# Editing a nanobody against an Oppiidae MD-2-related lipid-recognition protein

The target, an MD-2-related lipid-recognition domain-containing protein from Oppiidae: MYRLMCLAVLVAFVSAKGLPYKDCAHHEVTDFEITGCTTNPCTLHKGSNITVTVEFVANQDSATAELDLIAKIGELELPIPAPDKNACHFMKCPLKKGETHKLVYPATIPAAAPTIEADVTAKLKGEHGDLVCGTVHGDIQD

The starting nanobody: QVQLQESGGGLVQPGGSLRLSCAASGTPNALYFAGWYRQAPGKERELVASIIDGDETIYAESVEGRFTISRDNVKNTLYLQMNSLKPEDTAMYYCRDFISNSWGQGTQVTVSS

The predicted pose of the binder on its target:
Amino acid sequence: MYRLMCLAVLVAFVSAKGLPYKDCAHHEVTDFEITGCTTNPCTLHKGSNITVTVEFVANQDSATAELDLIAKIGELELPIPAPDKNACHFMKCPLKKGETHKLVYPATIPAAAPTIEADVTAKLKGEHGDLVCGTVHGDIQD
Amino acid sequence: QVQLQESGGGLVQPGGSLRLSCAASGTPNALYFAGWYRQAPGKERELVASIIDGDETIYAESVEGRFTISRDNVKNTLYLQMNSLKPEDTAMYYCRDFISNSWGQGTQVTVSS
């Protein structure tokens, strides 16, 4: 009886899913998808529409969620202006600590974007600190 | 590929009502994560209302209490009920599916004073 409970707990820790990424928070994300990406590095095409889907466990109660994007190109770090930083427009808010939430964020790769490679770090910020943080290597092509 | 078609726009007097519809084709599970946007001449397109996972609704402050977003699961159709219309609600209204990142062509709403 006791050994079966231990095995059930161990199985629960094996369920991570989605596109690989580098975590910069505390592993809140349980599933991560980008349209057209199955690998990291991720190749994206100018002018294409993508949707970023993130499932995560909220680490805090928060009425707000703000998206913050940073690109790193070599030594240069540049903020990426998000068209809508209010992530509550794309997921249920308020967030409740310990509950799973799903963010569905549509984005368009600008047709005028340069052909470049960058590490893109995305943070979702709540009232009490980072909700999620992840980095992927993006590769923008024609 | 999701195709979206808006309808229900038109000319209405201040204080009137309109119901916009957005019909989706190409997949049976569209518009569970979706929104209505509007764009007045010379202004940026702005989000008016969102529906999240087919049930949670979010509104811009300028329309809260007057507009209602909803989804018909059988018809695969997104609605925007617009009550107590004001001249500042005059705009082209667009439906967007967030999963496919698809837009409709828009439907014009004109509120004449």

The site spans the target's helical Cys88–Phe90, the adjoining loop Met91–Cys93, and strands bearing Asn49–Thr51 and Lys102–Ala107. The binder's CDR2 meets the helix and loop, while CDR3 lies mainly against the strands. Numbering is sequential along each chain, without an antibody scheme. All structures and binding changes here are computational predictions, not observations. Each mutant is built on and compared with the current lead, the best design so far.

## 1. Mutant E56N

Glu56, in CDR2, rests against the target's Lys92. With asparagine there, the mutant is expected to be a much weaker binder. No reliable pose emerges, so the cause is uncertain, though a short, neutral side chain may offer the lysine too little.

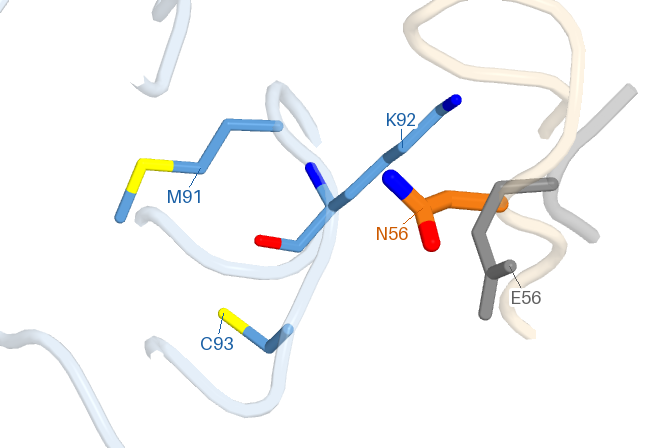
E56N overlaid on the earlier pose near Met91, Lys92 and Cys93, with the old side chain gray, the new one orange and the target blue. Throughout, dashed lines are the polar contacts of just the one model drawn; the text counts only contacts that most of the models share.

## 2. Mutant I99V

Ile99, in CDR3, makes a backbone hydrogen bond to the target's Thr51 and touches its Val104. Valine is expected to give a stronger binder and becomes part of the current lead. The hydrogen bond stays while the Val104 contact goes. A smaller β-branched residue may suit the backbone pairing, but the contacts do not explain the gain.

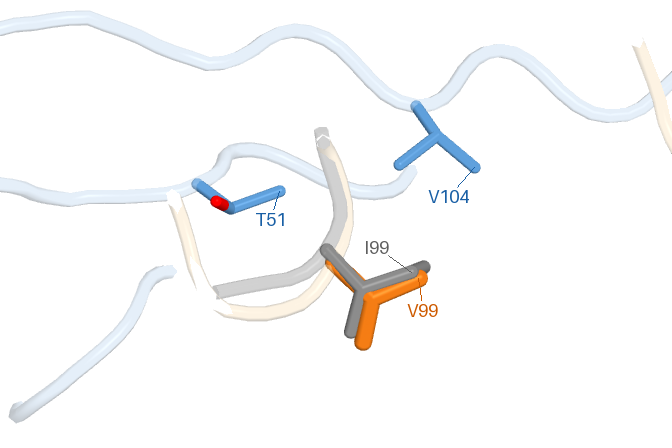
I99V beside the target's Thr51 and Val104.

## 3. Mutant G54D, E56Y

Within CDR2, Gly54 has no steady target contact and Glu56 leans on the target's Lys92. The expectation is a far weaker binder. Without a dependable pose, neither edit can be singled out.

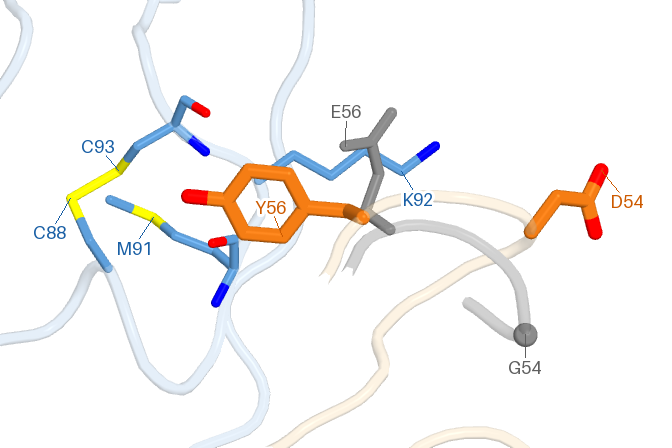
G54D and E56Y overlaid on the earlier pose near the target's Cys88 and Met91–Cys93.

## 4. Mutant I52S, E56R

CDR2's Ile52 lies across the target's Phe90, Met91 and Lys92, the last shared with Glu56. This mutant is expected to bind much more weakly, and its placement is unresolved. Serine removes hydrophobic surface and arginine brings positive charge near a lysine; either could be costly.

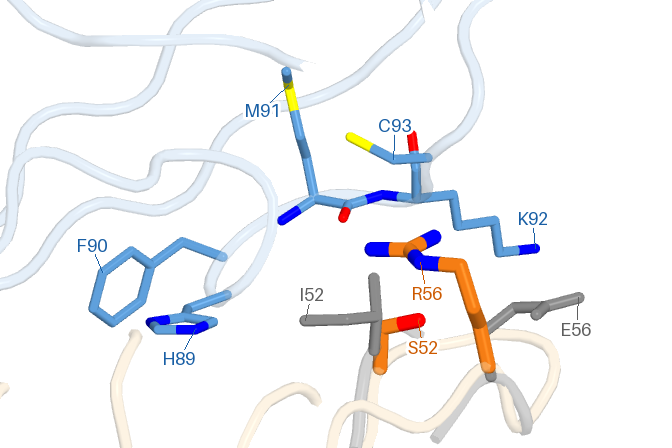
I52S and E56R overlaid on the earlier pose near the target's His89–Cys93.

## 5. Mutant S50Q

Ser50, in CDR2, hydrogen-bonds to the backbone of the target's His89. Glutamine is expected to make a far weaker binder. No convincing complex forms, perhaps because the longer side chain cannot fit where serine reaches the backbone.

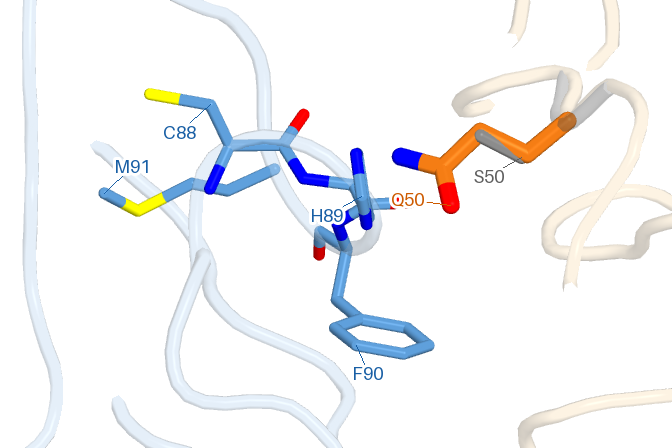
S50Q overlaid on the earlier pose near the target's Cys88–Met91.

## 6. Mutant S100R, N101D

In CDR3, Ser100 grazes the target's Thr51. Asn101 contacts the target's Asn49 and Pro106 and hydrogen-bonds to the backbone at Asn49, Ile50 and Ala107. A much weaker binder is expected, with no trustworthy pose. Aspartate lacks asparagine's side-chain hydrogen-bond donor, a plausible cause, although arginine may contribute.

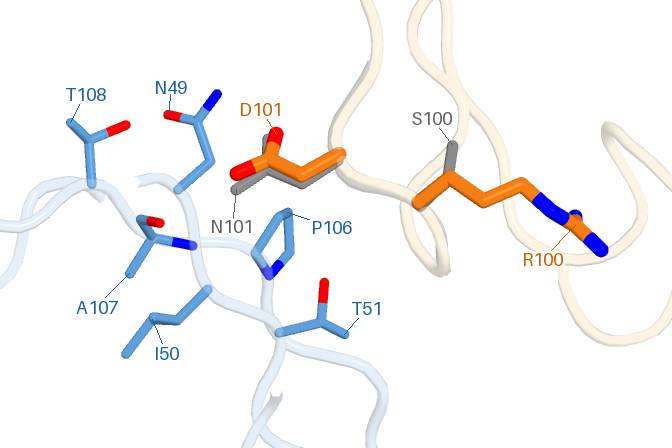
S100R and N101D near the target's Asn49–Thr51 and Pro106–Thr108.

## 7. Mutant E56D, S100R

The binder's Glu56 touches the target's Lys92, and Ser100 skims its Thr51. Predicted binding falls sharply. Asp56 forms a salt bridge with Lys92 as the binder's Asp55 loses one, so the bridge may merely change hands. Arg100 still hardly reaches Thr51, and the binder's Ile58 picks up the target's His89. These shifts do not explain so large a loss.

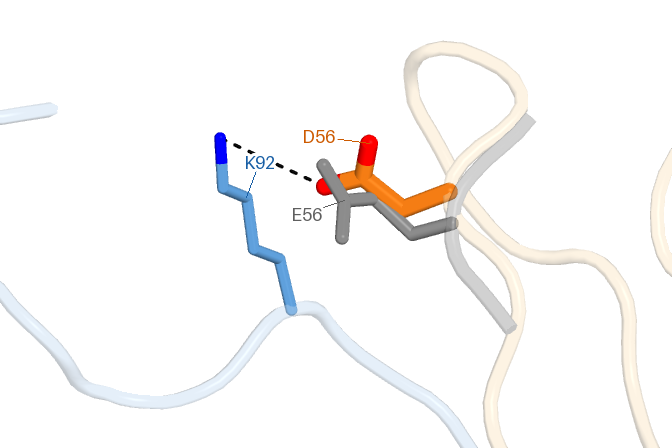
E56D beside the target's Lys92.

## 8. Mutant Y32E, E56Y

Tyr32, in CDR1, has no steady target contact, while Glu56 sits against the target's Lys92. The pair is expected to yield a stronger binder, and both edits enter the current lead. Tyr56 lies against Lys92 and hydrogen-bonds to the target's Cys93 backbone. The binder's Asp53 gains a salt bridge to Lys92, and Ile58 meets the target's His89. The ring plausibly suits the lysine's aliphatic stem, yet E56Y also appears in mutant 3, so Glu32 may matter despite making no steady contact.

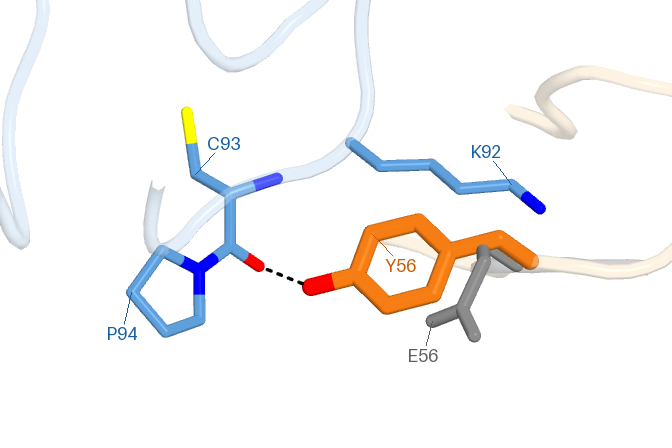
E56Y near the target's Lys92, Cys93 and Pro94.

## 9. Mutant G54D, I58V

Gly54 makes no lasting target contact, and Ile58, also in CDR2, touches the target's His89. A stronger binder is expected, and this mutant becomes the current lead. Val58 retains His89, and Asp54 has no steady partner. Tyr56 switches its hydrogen bond from the target's Cys93 backbone to that of Cys88 and now covers Met91 and Cys93, suggesting a better-seated loop. Asp54 and Tyr56 also coincide in mutant 3, so their effect apparently depends on the surrounding sequence.

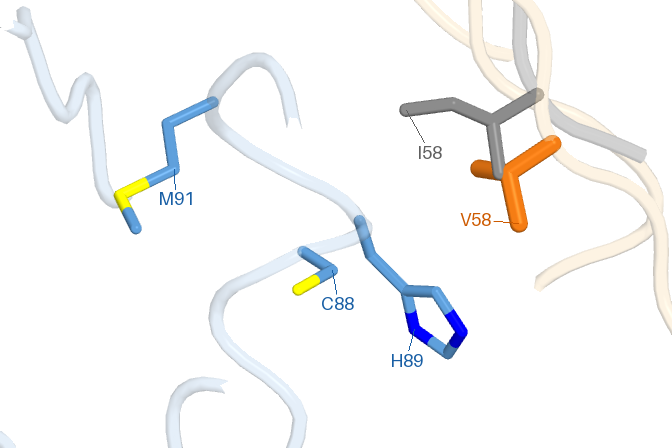
I58V near the target's Cys88, His89 and Met91.

## 10. Mutant D53E

CDR2's Asp53 presses against the target's Lys92 and forms a salt bridge with it. Glutamate is expected to give a comparable binder, and the current lead stays. Both interactions persist, suggesting that the flexible lysine accommodates either acid.

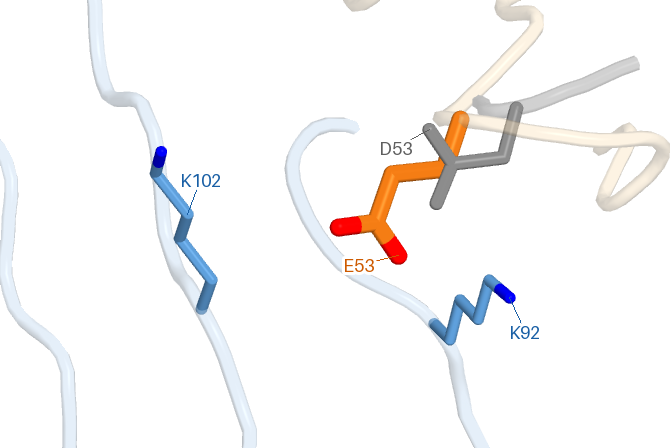
D53E near the target's Lys92 and Lys102.

## 11. Mutant D53Y, F98W

Asp53 pairs with the target's Lys92, while CDR3's Phe98 contacts its Phe90 and Pro106 and bonds to Thr51 through the backbone. The result is expected to be a far weaker binder. Tyr53 loses the bridge and only brushes the target's Lys102. Trp98 adds the target's Val104, and CDR3 gains other contacts, but the binder's Leu47 and Ser50 release His89, and Ile52 leaves Lys92. Lost charge or added bulk may unseat CDR2.

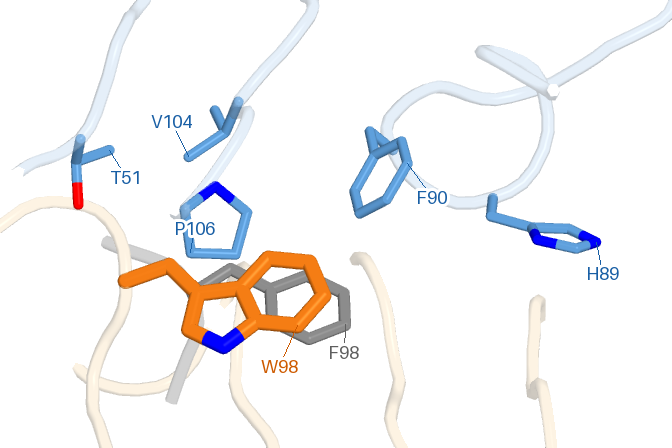
F98W among the target's Thr51, His89, Phe90, Val104 and Pro106.

## 12. Mutant I52L, Y56Q

Ile52 spans the target's Phe90–Lys92; Tyr56 covers its Met91–Cys93 and bonds to the Cys88 backbone. This mutant is expected to be a weaker binder. Leu52 keeps isoleucine's partners, but Gln56 touches only Lys92, and the binder's Asp53 and Asp55 lose their salt bridges. The missing ring is a likely, though not isolated, cause.

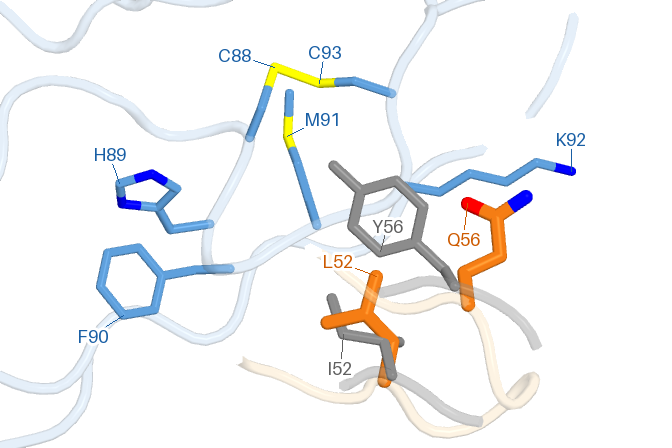
I52L and Y56Q along the target's Cys88–Cys93.

## 13. Mutant Y56P, F98L

Tyr56 lies on the target's Met91–Cys93 loop, and Phe98 on its Phe90 and Pro106. Much weaker binding is expected. Pro56 has no steady contact, Leu98 and Ile52 both lose the target's Phe90, and the binder's Ser50 loses its hydrogen bond. Removing both rings probably leaves the hydrophobic surface poorly covered.

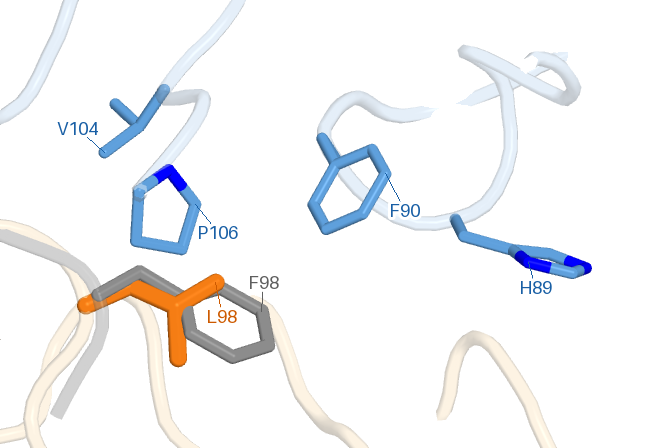
F98L near the target's His89, Phe90, Val104 and Pro106.

## 14. Mutant S100Y, N101R

Ser100 scarcely meets the target's Thr51, whereas Asn101 bonds to its backbone at Asn49, Ile50 and Ala107. The edits are expected to produce a much weaker binder. Tyr100 finds no steady partner. Arg101 reaches the target's Thr35 but loses the Ile50 and Ala107 bonds, and the binder's Val99 loses its bond to Thr51. Arginine may be too long to preserve this network.

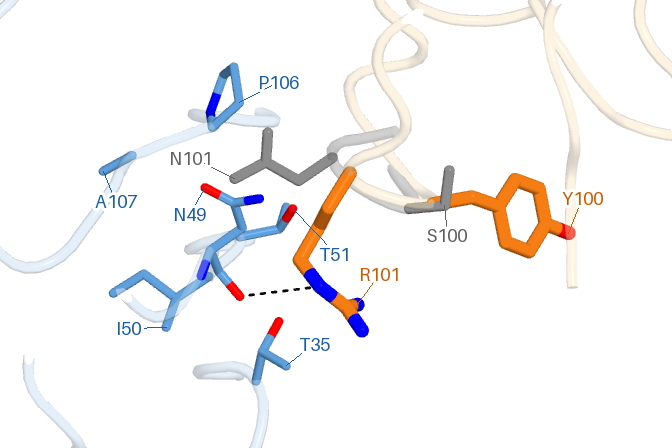
S100Y and N101R near the target's Thr35, Asn49–Thr51, Pro106 and Ala107.

## 15. Mutant I52F, S100T

Ile52 rests on the target's Phe90–Lys92, and Ser100 lightly touches its Thr51. Here the expected binder is far weaker. Phe52 adds the target's His89, while Thr100 has no steady contact. The binder's Asp53 and Asp55 lose their bridges to Lys92, and only Asp54 gains one. The larger ring may rearrange CDR2, though threonine's share is unknown.

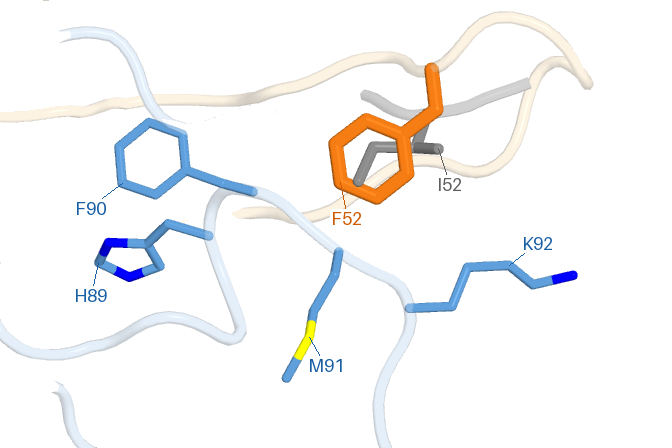
I52F against the target's His89–Lys92.

## 16. Mutant F33V, Y56D

CDR1's Phe33 contacts the target's Lys102 and Val104, and Tyr56 covers its Met91–Cys93. The mutant is expected to be a much weaker binder. Val33 only grazes Val104. Asp56 contacts Lys92 alone, forming a salt bridge while the binder's Asp53 and Asp55 lose theirs. One ion pair seems a poor substitute for these contacts.

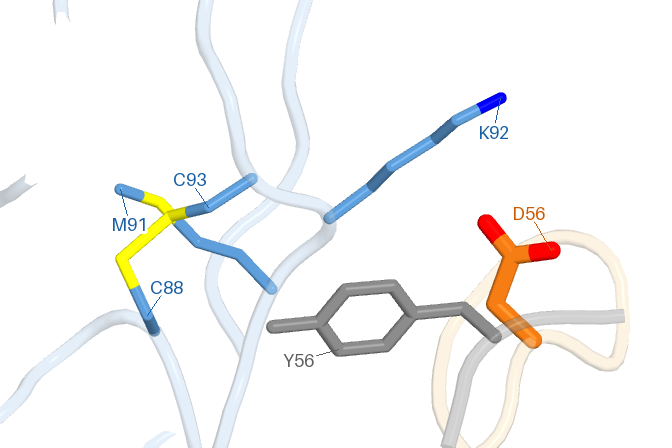
Y56D near the target's Cys88 and Met91–Cys93.

## 17. Mutant Y56F

Tyr56 hydrogen-bonds to the target's Cys88 backbone and lies over Met91–Cys93. With phenylalanine, an equally strong binder is expected, or nearly so, and the current lead is retained. The hydrogen bond disappears but the packing remains, implying that the ring matters more than the hydroxyl.

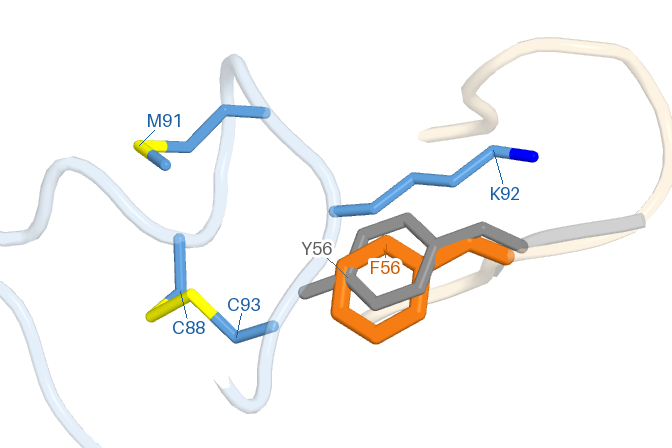
Y56F near the target's Cys88 and Met91–Cys93.

## 18. Mutant F98W, N101R

Phe98 contacts the target's Phe90 and Pro106, while Asn101 links its two strands. A far weaker binder is expected. Trp98 keeps phenylalanine's contacts, but Arg101 again forfeits the bonds to the target's Ile50 and Ala107. The binder's Val99 loses its Thr51 bond, and Arg96 and Leu47 lose the target's Pro106 and His89, respectively. The resemblance to mutant 14 points toward arginine without clearing tryptophan.

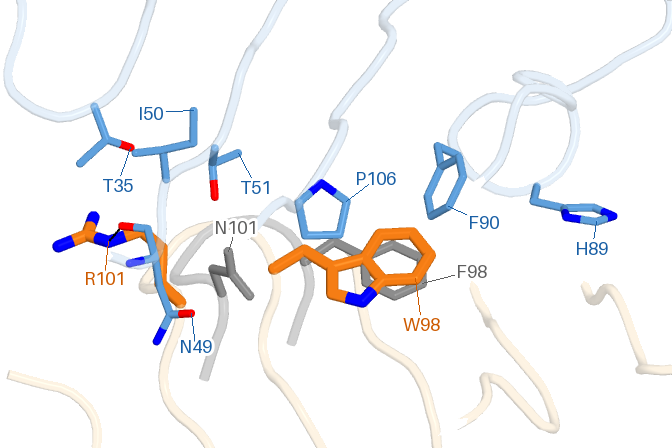
F98W and N101R near the target's Thr35, Asn49–Thr51, His89, Phe90 and Pro106.

## The final design

Mutant 9 is the best overall, carrying Y32E, G54D, E56Y, I58V and I99V. Its interface is confidently modelled, and it is expected to be a much stronger binder than the starting nanobody.

Its sequence: QVQLQESGGGLVQPGGSLRLSCAASGTPNALEFAGWYRQAPGKERELVASIIDDDYTVYAESVEGRFTISRDNVKNTLYLQMNSLKPEDTAMYYCRDFVSNSWGQGTQVTVSS

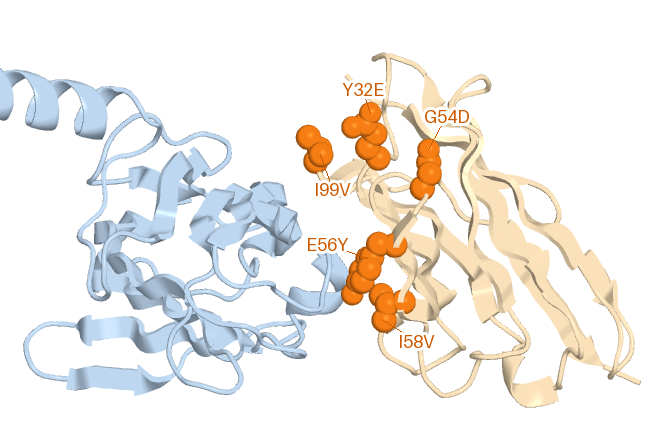
The final complex, with the target pale blue, the binder pale orange and the changed side chains as orange spheres.

## What the target wants from a binder

At the target's helix and loop, the predictions favor an aromatic ring at binder position 56 over Met91–Cys93, an aliphatic residue such as Ile52 across Phe90–Lys92, and acids at 53 and 55 to pair with Lys92. Either aspartate or glutamate serves at 53. The target's His89 is held by the binder's small Ser50, with Leu47 and Val58 alongside.

At the strands, the favored design uses Phe98 and Val99 for backbone bonds to the target's Thr51, Asn101 for bonds to both strands, and Phe33 to cover Lys102 and Val104. Glu32 and Asp54 accompany predicted gains without steady contacts of their own.

The predictions disfavor glutamine at binder position 50, short polar residues or proline at 56, charged replacements for Asn101, and resizing Phe98 or enlarging Ser100, although most of this evidence comes from paired edits. New contacts are generally not favored when they displace the Lys92 salt bridges or the CDR3 hydrogen bonds.